The starting design, a 125-residue nanobody, sat with its CDR2 and CDR3 loops against a mostly helical face of the target, an antitoxin Xre/MbcA/ParS-like toxin-binding domain-containing protein from Xanthomonadaceae.

Target: MKYGIVRQIANLAFQLDDNPEHVYRWITDEHVPALGDRRPIELIWEDQGELVLSFLSDLIGRNAPSTASSAGCDHSKRVSSPDIPQTQRAPSLA

Starting nanobody: QVQLVESGGGVVQTGDSLMLSCTVSGHISSISNMGWFRQTPRKQREFVAAILELFDGTIYGNSVKGRFTVSRDNAKNMVYLRMNSLKPEDTAVYFCAVSESLSGAIRNPDIWDYWGQGTQVTVSS

Computed backbone of the complex, before any changes:
Amino acid sequence: MKYGIVRQIANLAFQLDDNPEHVYRWITDEHVPALGDRRPIELIWEDQGELVLSFLSDLIGRNAPSTASSAGCDHSKRVSSPDIPQTQRAPSLA
Amino acid sequence: QVQLVESGGGVVQTGDSLMLSCTVSGHISSISNMGWFRQTPRKQREFVAAILELFDGTIYGNSVKGRFTVSRDNAKNMVYLRMNSLKPEDTAVYFCAVSESLSGAIRNPDIWDYWGQGTQVTVSS
């Protein structure tokens, strides 16, 4: 279901950015280096929306405040840069 | 092939509420956005609100945020604009629009494919 995959992608993207316009622009217009410099909407059209889901799931895992990362204030400032690979986060979906 | 008909416009007083309706008929793609623009004489159409098909998200123009609500009824193929706390500067012709192009430039009237003929809203002081 193409409709279902788009909604799942949007729901994950909303965990990173709760602005509907930012999420919409990201899905339709943003070329994502980690996805082969493709736009999420292109992957969805080609029945490869699961790649977009995996990308977002990974970003959410890295950015989630976690009790296991309680030193996150200091460490996450420095760690968010080095722990994010050359693969870019969604550009803050902004 | 797509037709849009706005209704619900009229003359109201400052502070009043008004709801506009737009009936969408004809064949549109399953992925489309529906929205509202407004225009005063000698100005370009101003973005008011949109509801995004991809995830039912809503986007509002800065001047109406917090006062207007866009919604849709998929069973009736209608889109609504609830306008609360109306001000004289909300006086305009309001247009319903549909976009089948999935461009991120949602605030730009040029990416919208189908337009209604408009309904006048006049807000007296």

The binder gathered around target Tyr24, with salt bridges to target Arg7 and Glu21. Numbering is sequential along each chain, not by an antibody scheme. All structures and changes in affinity here were computed, not measured.

The first variant, L52W/T58I, replaced binder Leu52, which lay against target Tyr24, and Thr58, which grazed target Pro20. It was expected to lower affinity. No reliable pose emerged; perhaps tryptophan was too bulky beside the tyrosine.

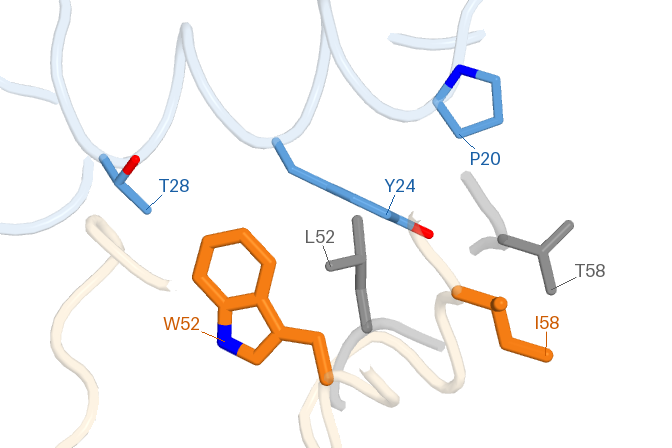
L52W/T58I near target Pro20 and Tyr24, with old side chains gray, new ones orange and target residues blue. Dashes in these pictures mark polar contacts in a single prediction; a bond that most other predictions lack is treated as absent in the text.

F55N/I59S replaced binder Phe55, nestled among target Ala10, Phe14, Pro20, Val23 and Tyr24, and Ile59, which touched target Glu21. The predicted binding outlook was strongly negative. The binder could not be placed confidently, but small polar groups probably made poor substitutes for hydrophobic packing.

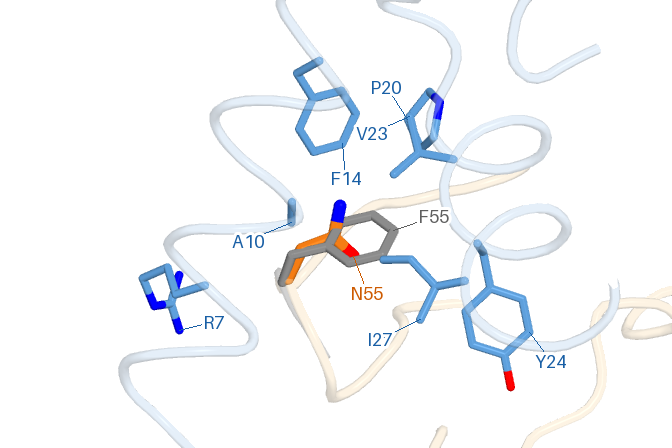
F55N laid onto the earlier pose, among target Ala10, Phe14 and Tyr24.

F55I/L102I changed the same phenylalanine along with binder Leu102, which rested on target Ile41. In silico, affinity improved greatly over the start, and this became the running best. Binder Ile55 kept target Ala10, Pro20 and Tyr24, while Ile102 shifted to target Thr28 and Trp45. Binder Asp56 added packing against target Arg7, though Ser103 lost its backbone hydrogen bond to target Tyr24. Compact, beta-branched side chains may have fitted better, but neither replacement was tested alone.

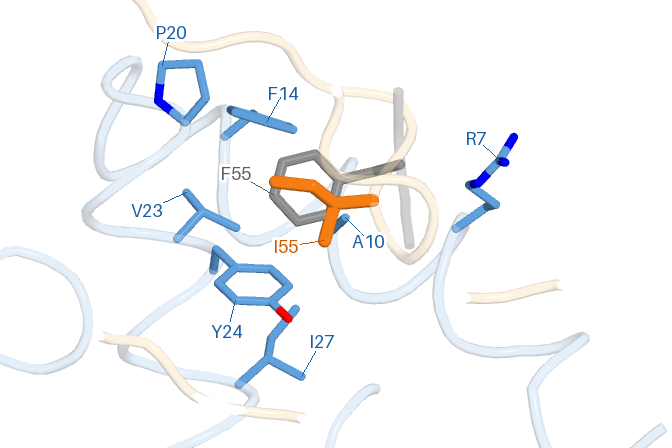
F55I among target Ala10, Pro20 and Tyr24.

On that background, N33L/T58L replaced binder Asn33, hydrogen-bonded to target Tyr24, and Thr58, at the edge of target Pro20. The pair was expected to lower affinity sharply. The pose was uncertain, and leucine's inability to form that hydrogen bond was a plausible cause.

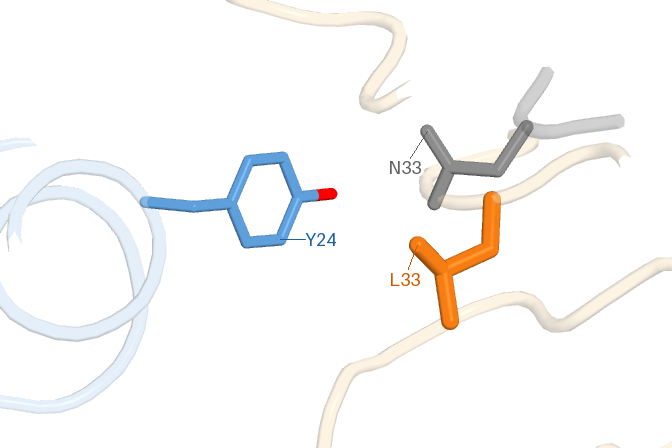
N33L beside target Tyr24.

I55F/G104A restored phenylalanine where binder Ile55 met target Ala10, Pro20 and Tyr24, and added a methyl to binder Gly104, whose backbone bonded to target Asp29. The computed outlook for binding was much poorer. With no dependable pose, I could only suspect crowding by the ring or strain in CDR3.

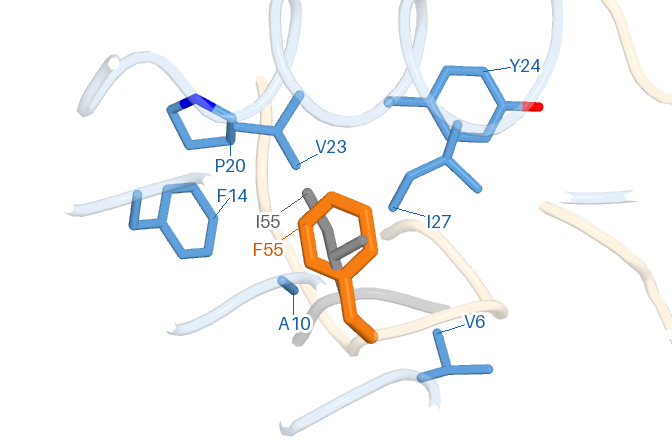
I55F near target Ala10, Phe14 and Tyr24.

D56W/G104N replaced that glycine and binder Asp56, the salt-bridge partner of target Arg7. Modelled affinity fell far below the running best. Binder Trp56 still lay against the arginine, Asn104 touched and hydrogen-bonded to target Asp29, and binder Ser103 regained its bond to target Tyr24. These contacts probably could not repay the loss of the charge pair or of glycine's flexibility.

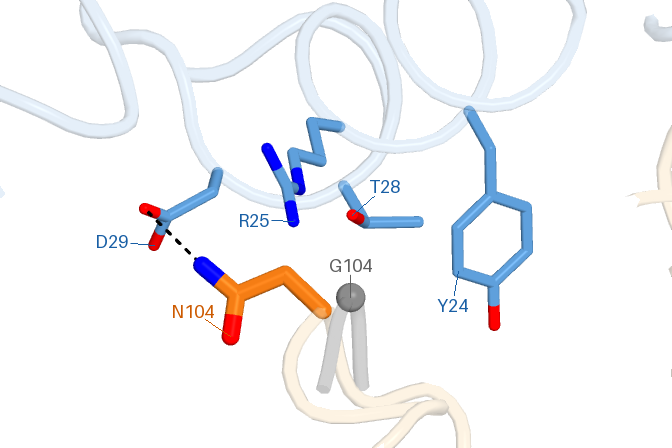
G104N near target Arg25, Thr28 and Asp29.

I55L/D56Y altered binder Ile55, on the hydrophobic patch around target Ala10, and Asp56, paired with target Arg7. It was expected to weaken binding greatly. No convincing pose resulted; tyrosine could not supply the salt bridge, and leucine's different branching may have added to the cost.

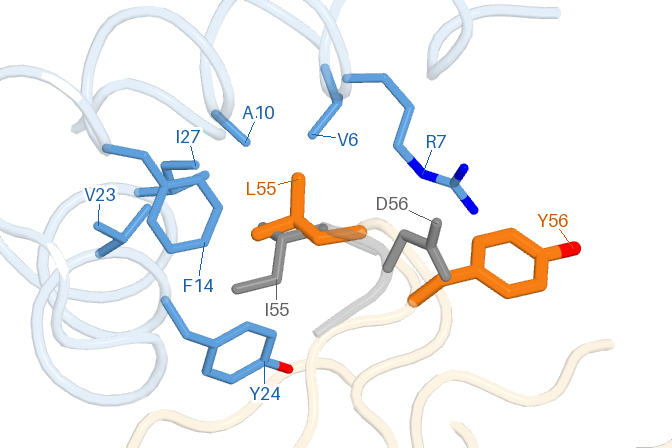
I55L/D56Y laid onto the earlier pose, near target Arg7, Ala10 and Tyr24.

G57S/I106V changed binder Gly57, which had no consistent contact, and Ile106, which leaned on target Tyr24. The predicted binding outlook was positive, and both replacements were carried into the running best. Binder Ser57 now touched target Pro20, Val106 held on to the tyrosine, and binder Ile102 also reached target Ile41. The gain may have come from extending the packing with little disturbance, though the two contributions could not be separated.

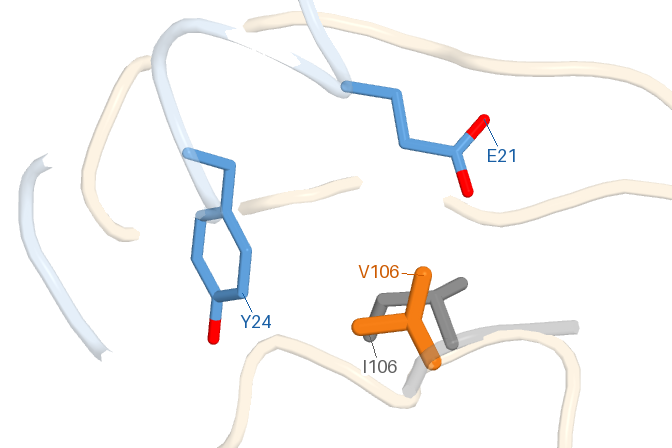
I106V beside target Glu21 and Tyr24.

I59Y/S103T replaced binder Ile59, against target Glu21, and Ser103, which brushed target Tyr24, Thr28 and Asp29. In silico, affinity declined steeply. Binder Tyr59 covered target Pro20 and Glu21, and Thr103 hydrogen-bonded to target Asp29. However, binder Ile55 lost target Pro20, binder Ile31 lost target Tyr3, and binder Asp56 lost its salt bridge, suggesting that the new contacts displaced better ones.

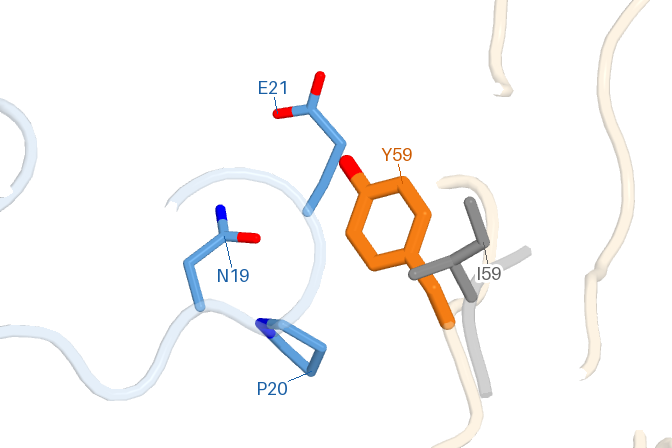
I59Y near target Asn19, Pro20 and Glu21.

N33D/L52Y changed two binder neighbours of target Tyr24, the hydrogen-bonding Asn33 and the hydrophobic Leu52. It was expected to reduce affinity severely. Binder Asp33 kept the bond and Tyr52 spread onto target Pro20 and Glu21, but binder Ile55, Ile102 and Val106 lost target Pro20, Thr28 and Tyr24, respectively. As with tryptophan, a ring at position 52 may have crowded the interface; the added charge could also have hurt.

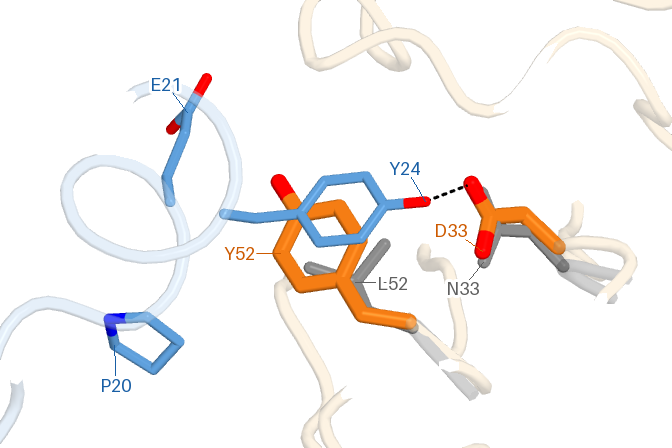
N33D/L52Y around target Pro20, Glu21 and Tyr24.

I31F/L54W enlarged binder Ile31, on target Tyr3, and Leu54, on target Tyr3, Val6 and Tyr24. The computed binding outlook was negative. Binder Phe31 moved to target Ile41 and Trp45, while Trp54 traded target Tyr3 for Ile27, Thr28 and Ile41. The rings may have shifted CDR2, since binder Ile55 again lost target Pro20 and the salt bridge to target Arg7 broke.

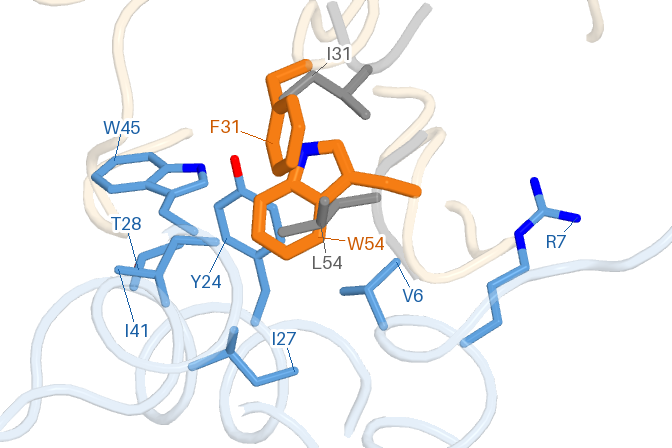
I31F/L54W near target Val6, Tyr24, Ile41 and Trp45.

I55F/G104A was then made on the current running best, where binder Ile55 touched target Ala10, Pro20 and Tyr24, and the Gly104 backbone bonded to target Thr28 and Asp29. Modelled affinity again dropped steeply. The pose was unresolved, so contacts could not apportion the blame.

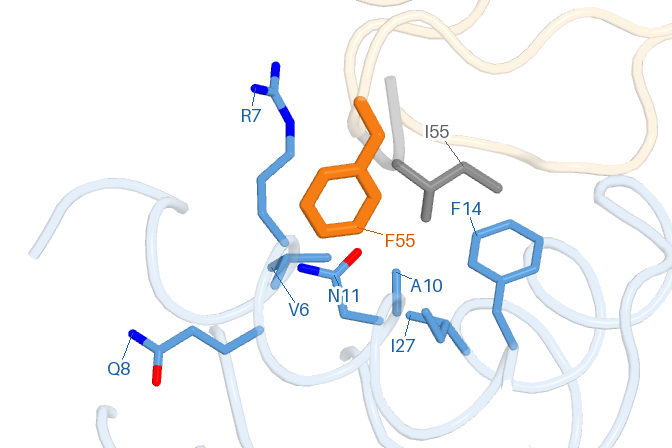
I55F laid onto the earlier pose, near target Arg7, Ala10 and Phe14.

I55F/S57G returned binder Ile55 and Ser57, both touching target Pro20, to their starting identities. This was expected to lower affinity greatly. No trustworthy pose emerged. Glycine had served in an earlier running best, so I suspected the phenylalanine more, without proof.

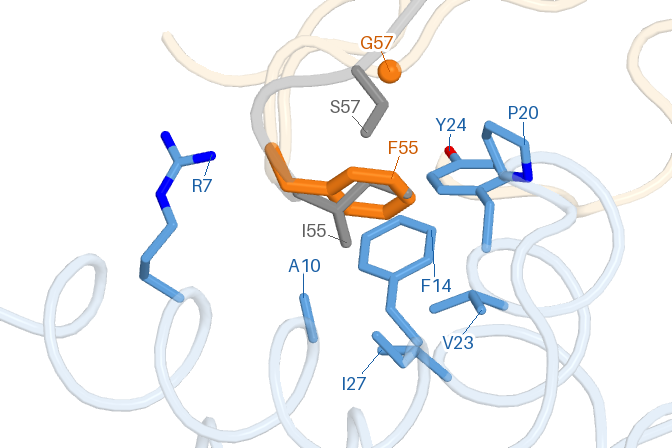
I55F/S57G near target Ala10, Pro20 and Tyr24.

L54K/V106K put lysines in place of binder Leu54, against target Tyr3, Val6 and Tyr24, and binder Val106, also against target Tyr24. The predicted outlook was strongly unfavorable. The binder found no clear placement, plausibly because burying charges on these largely nonpolar surfaces is costly.

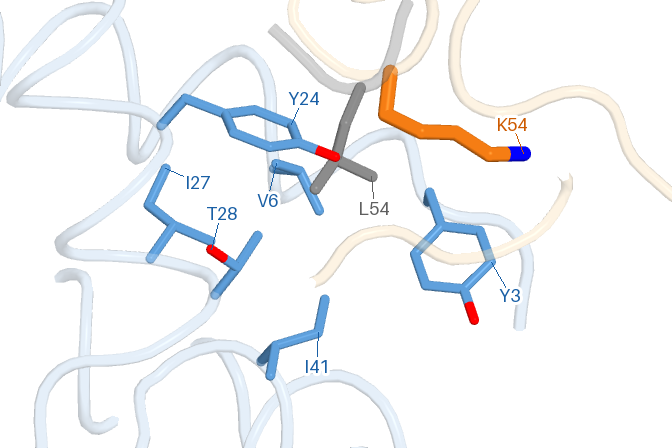
L54K laid onto the earlier pose, near target Tyr3, Val6 and Tyr24.

I55F/S57V changed binder Ile55, on the hydrophobic patch, and Ser57, on target Pro20. In silico, affinity fell far short of the running best. Binder Val57 kept the proline, while Phe55 left it, contacting target Val6, Ala10, Val23, Tyr24 and Ile27 and making a backbone hydrogen bond to target Arg7. That arginine lost its backbone bond with binder Glu53 and both its packing and salt bridge with binder Asp56. The ring may have gained surface at the expense of the loop's polar anchoring.

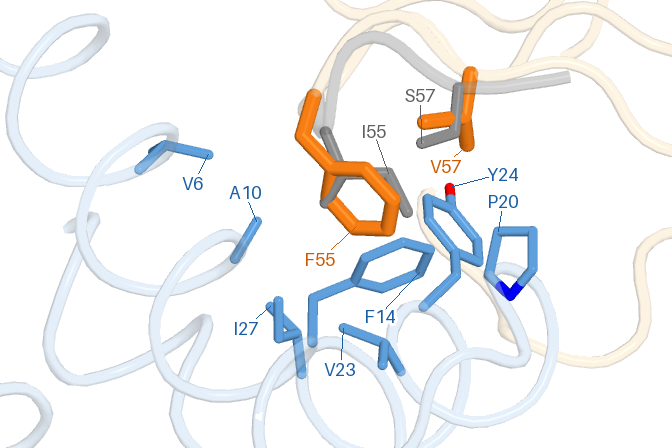
I55F/S57V among target Val6, Ala10, Pro20 and Tyr24.

I59Y/G104H replaced binder Ile59, beside target Glu21, and Gly104, backbone-bonded to target Thr28 and Asp29. It was expected to cut affinity heavily. There was no reliable pose to read, but the result fitted earlier hints that both positions tolerated bulk poorly.

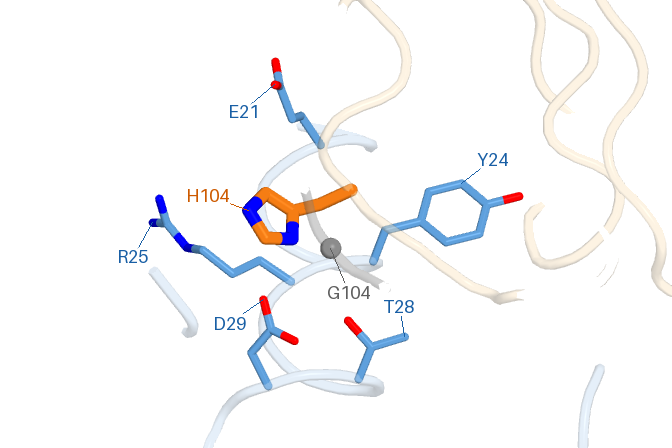
G104H near target Tyr24, Thr28 and Asp29.

The best design overall carried F55I/G57S/L102I/I106V, with a confidently modelled interface and predicted binding far better than the start.

Final nanobody: QVQLVESGGGVVQTGDSLMLSCTVSGHISSISNMGWFRQTPRKQREFVAAILELIDSTIYGNSVKGRFTVSRDNAKNMVYLRMNSLKPEDTAVYFCAVSESISGAVRNPDIWDYWGQGTQVTVSS

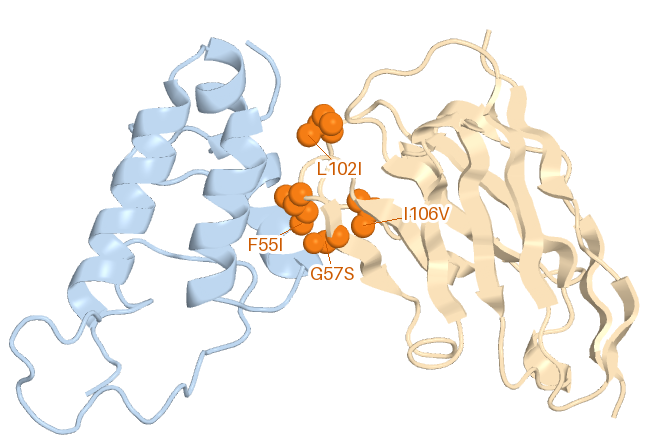
The final complex, with the target pale blue, the binder pale orange and the F55I/G57S/L102I/I106V side chains as orange spheres.

The predictions favored moderate aliphatic side chains around target Tyr24, namely binder Leu52, Leu54, Ile55 and Val106, with a hydrogen bond from binder Asn33. Further out, they favored binder Ile31 on target Tyr3, a small Ser57 on target Pro20, Ile59 on target Glu21, and Ile102 among target Thr28, Ile41 and Trp45. The polar anchors were binder Asp56 paired with target Arg7, binder Arg107 (never varied) with target Glu21, and the binder Gly104 backbone with target Thr28 and Asp29.

Because replacements came in pairs, the cautions are tentative. The predictions argued against aromatic rings in CDR2, lysines or small polar residues at the hydrophobic contacts, and side chains at binder position 104. Extra contacts never improved predicted binding when the salt bridge to target Arg7 was lost.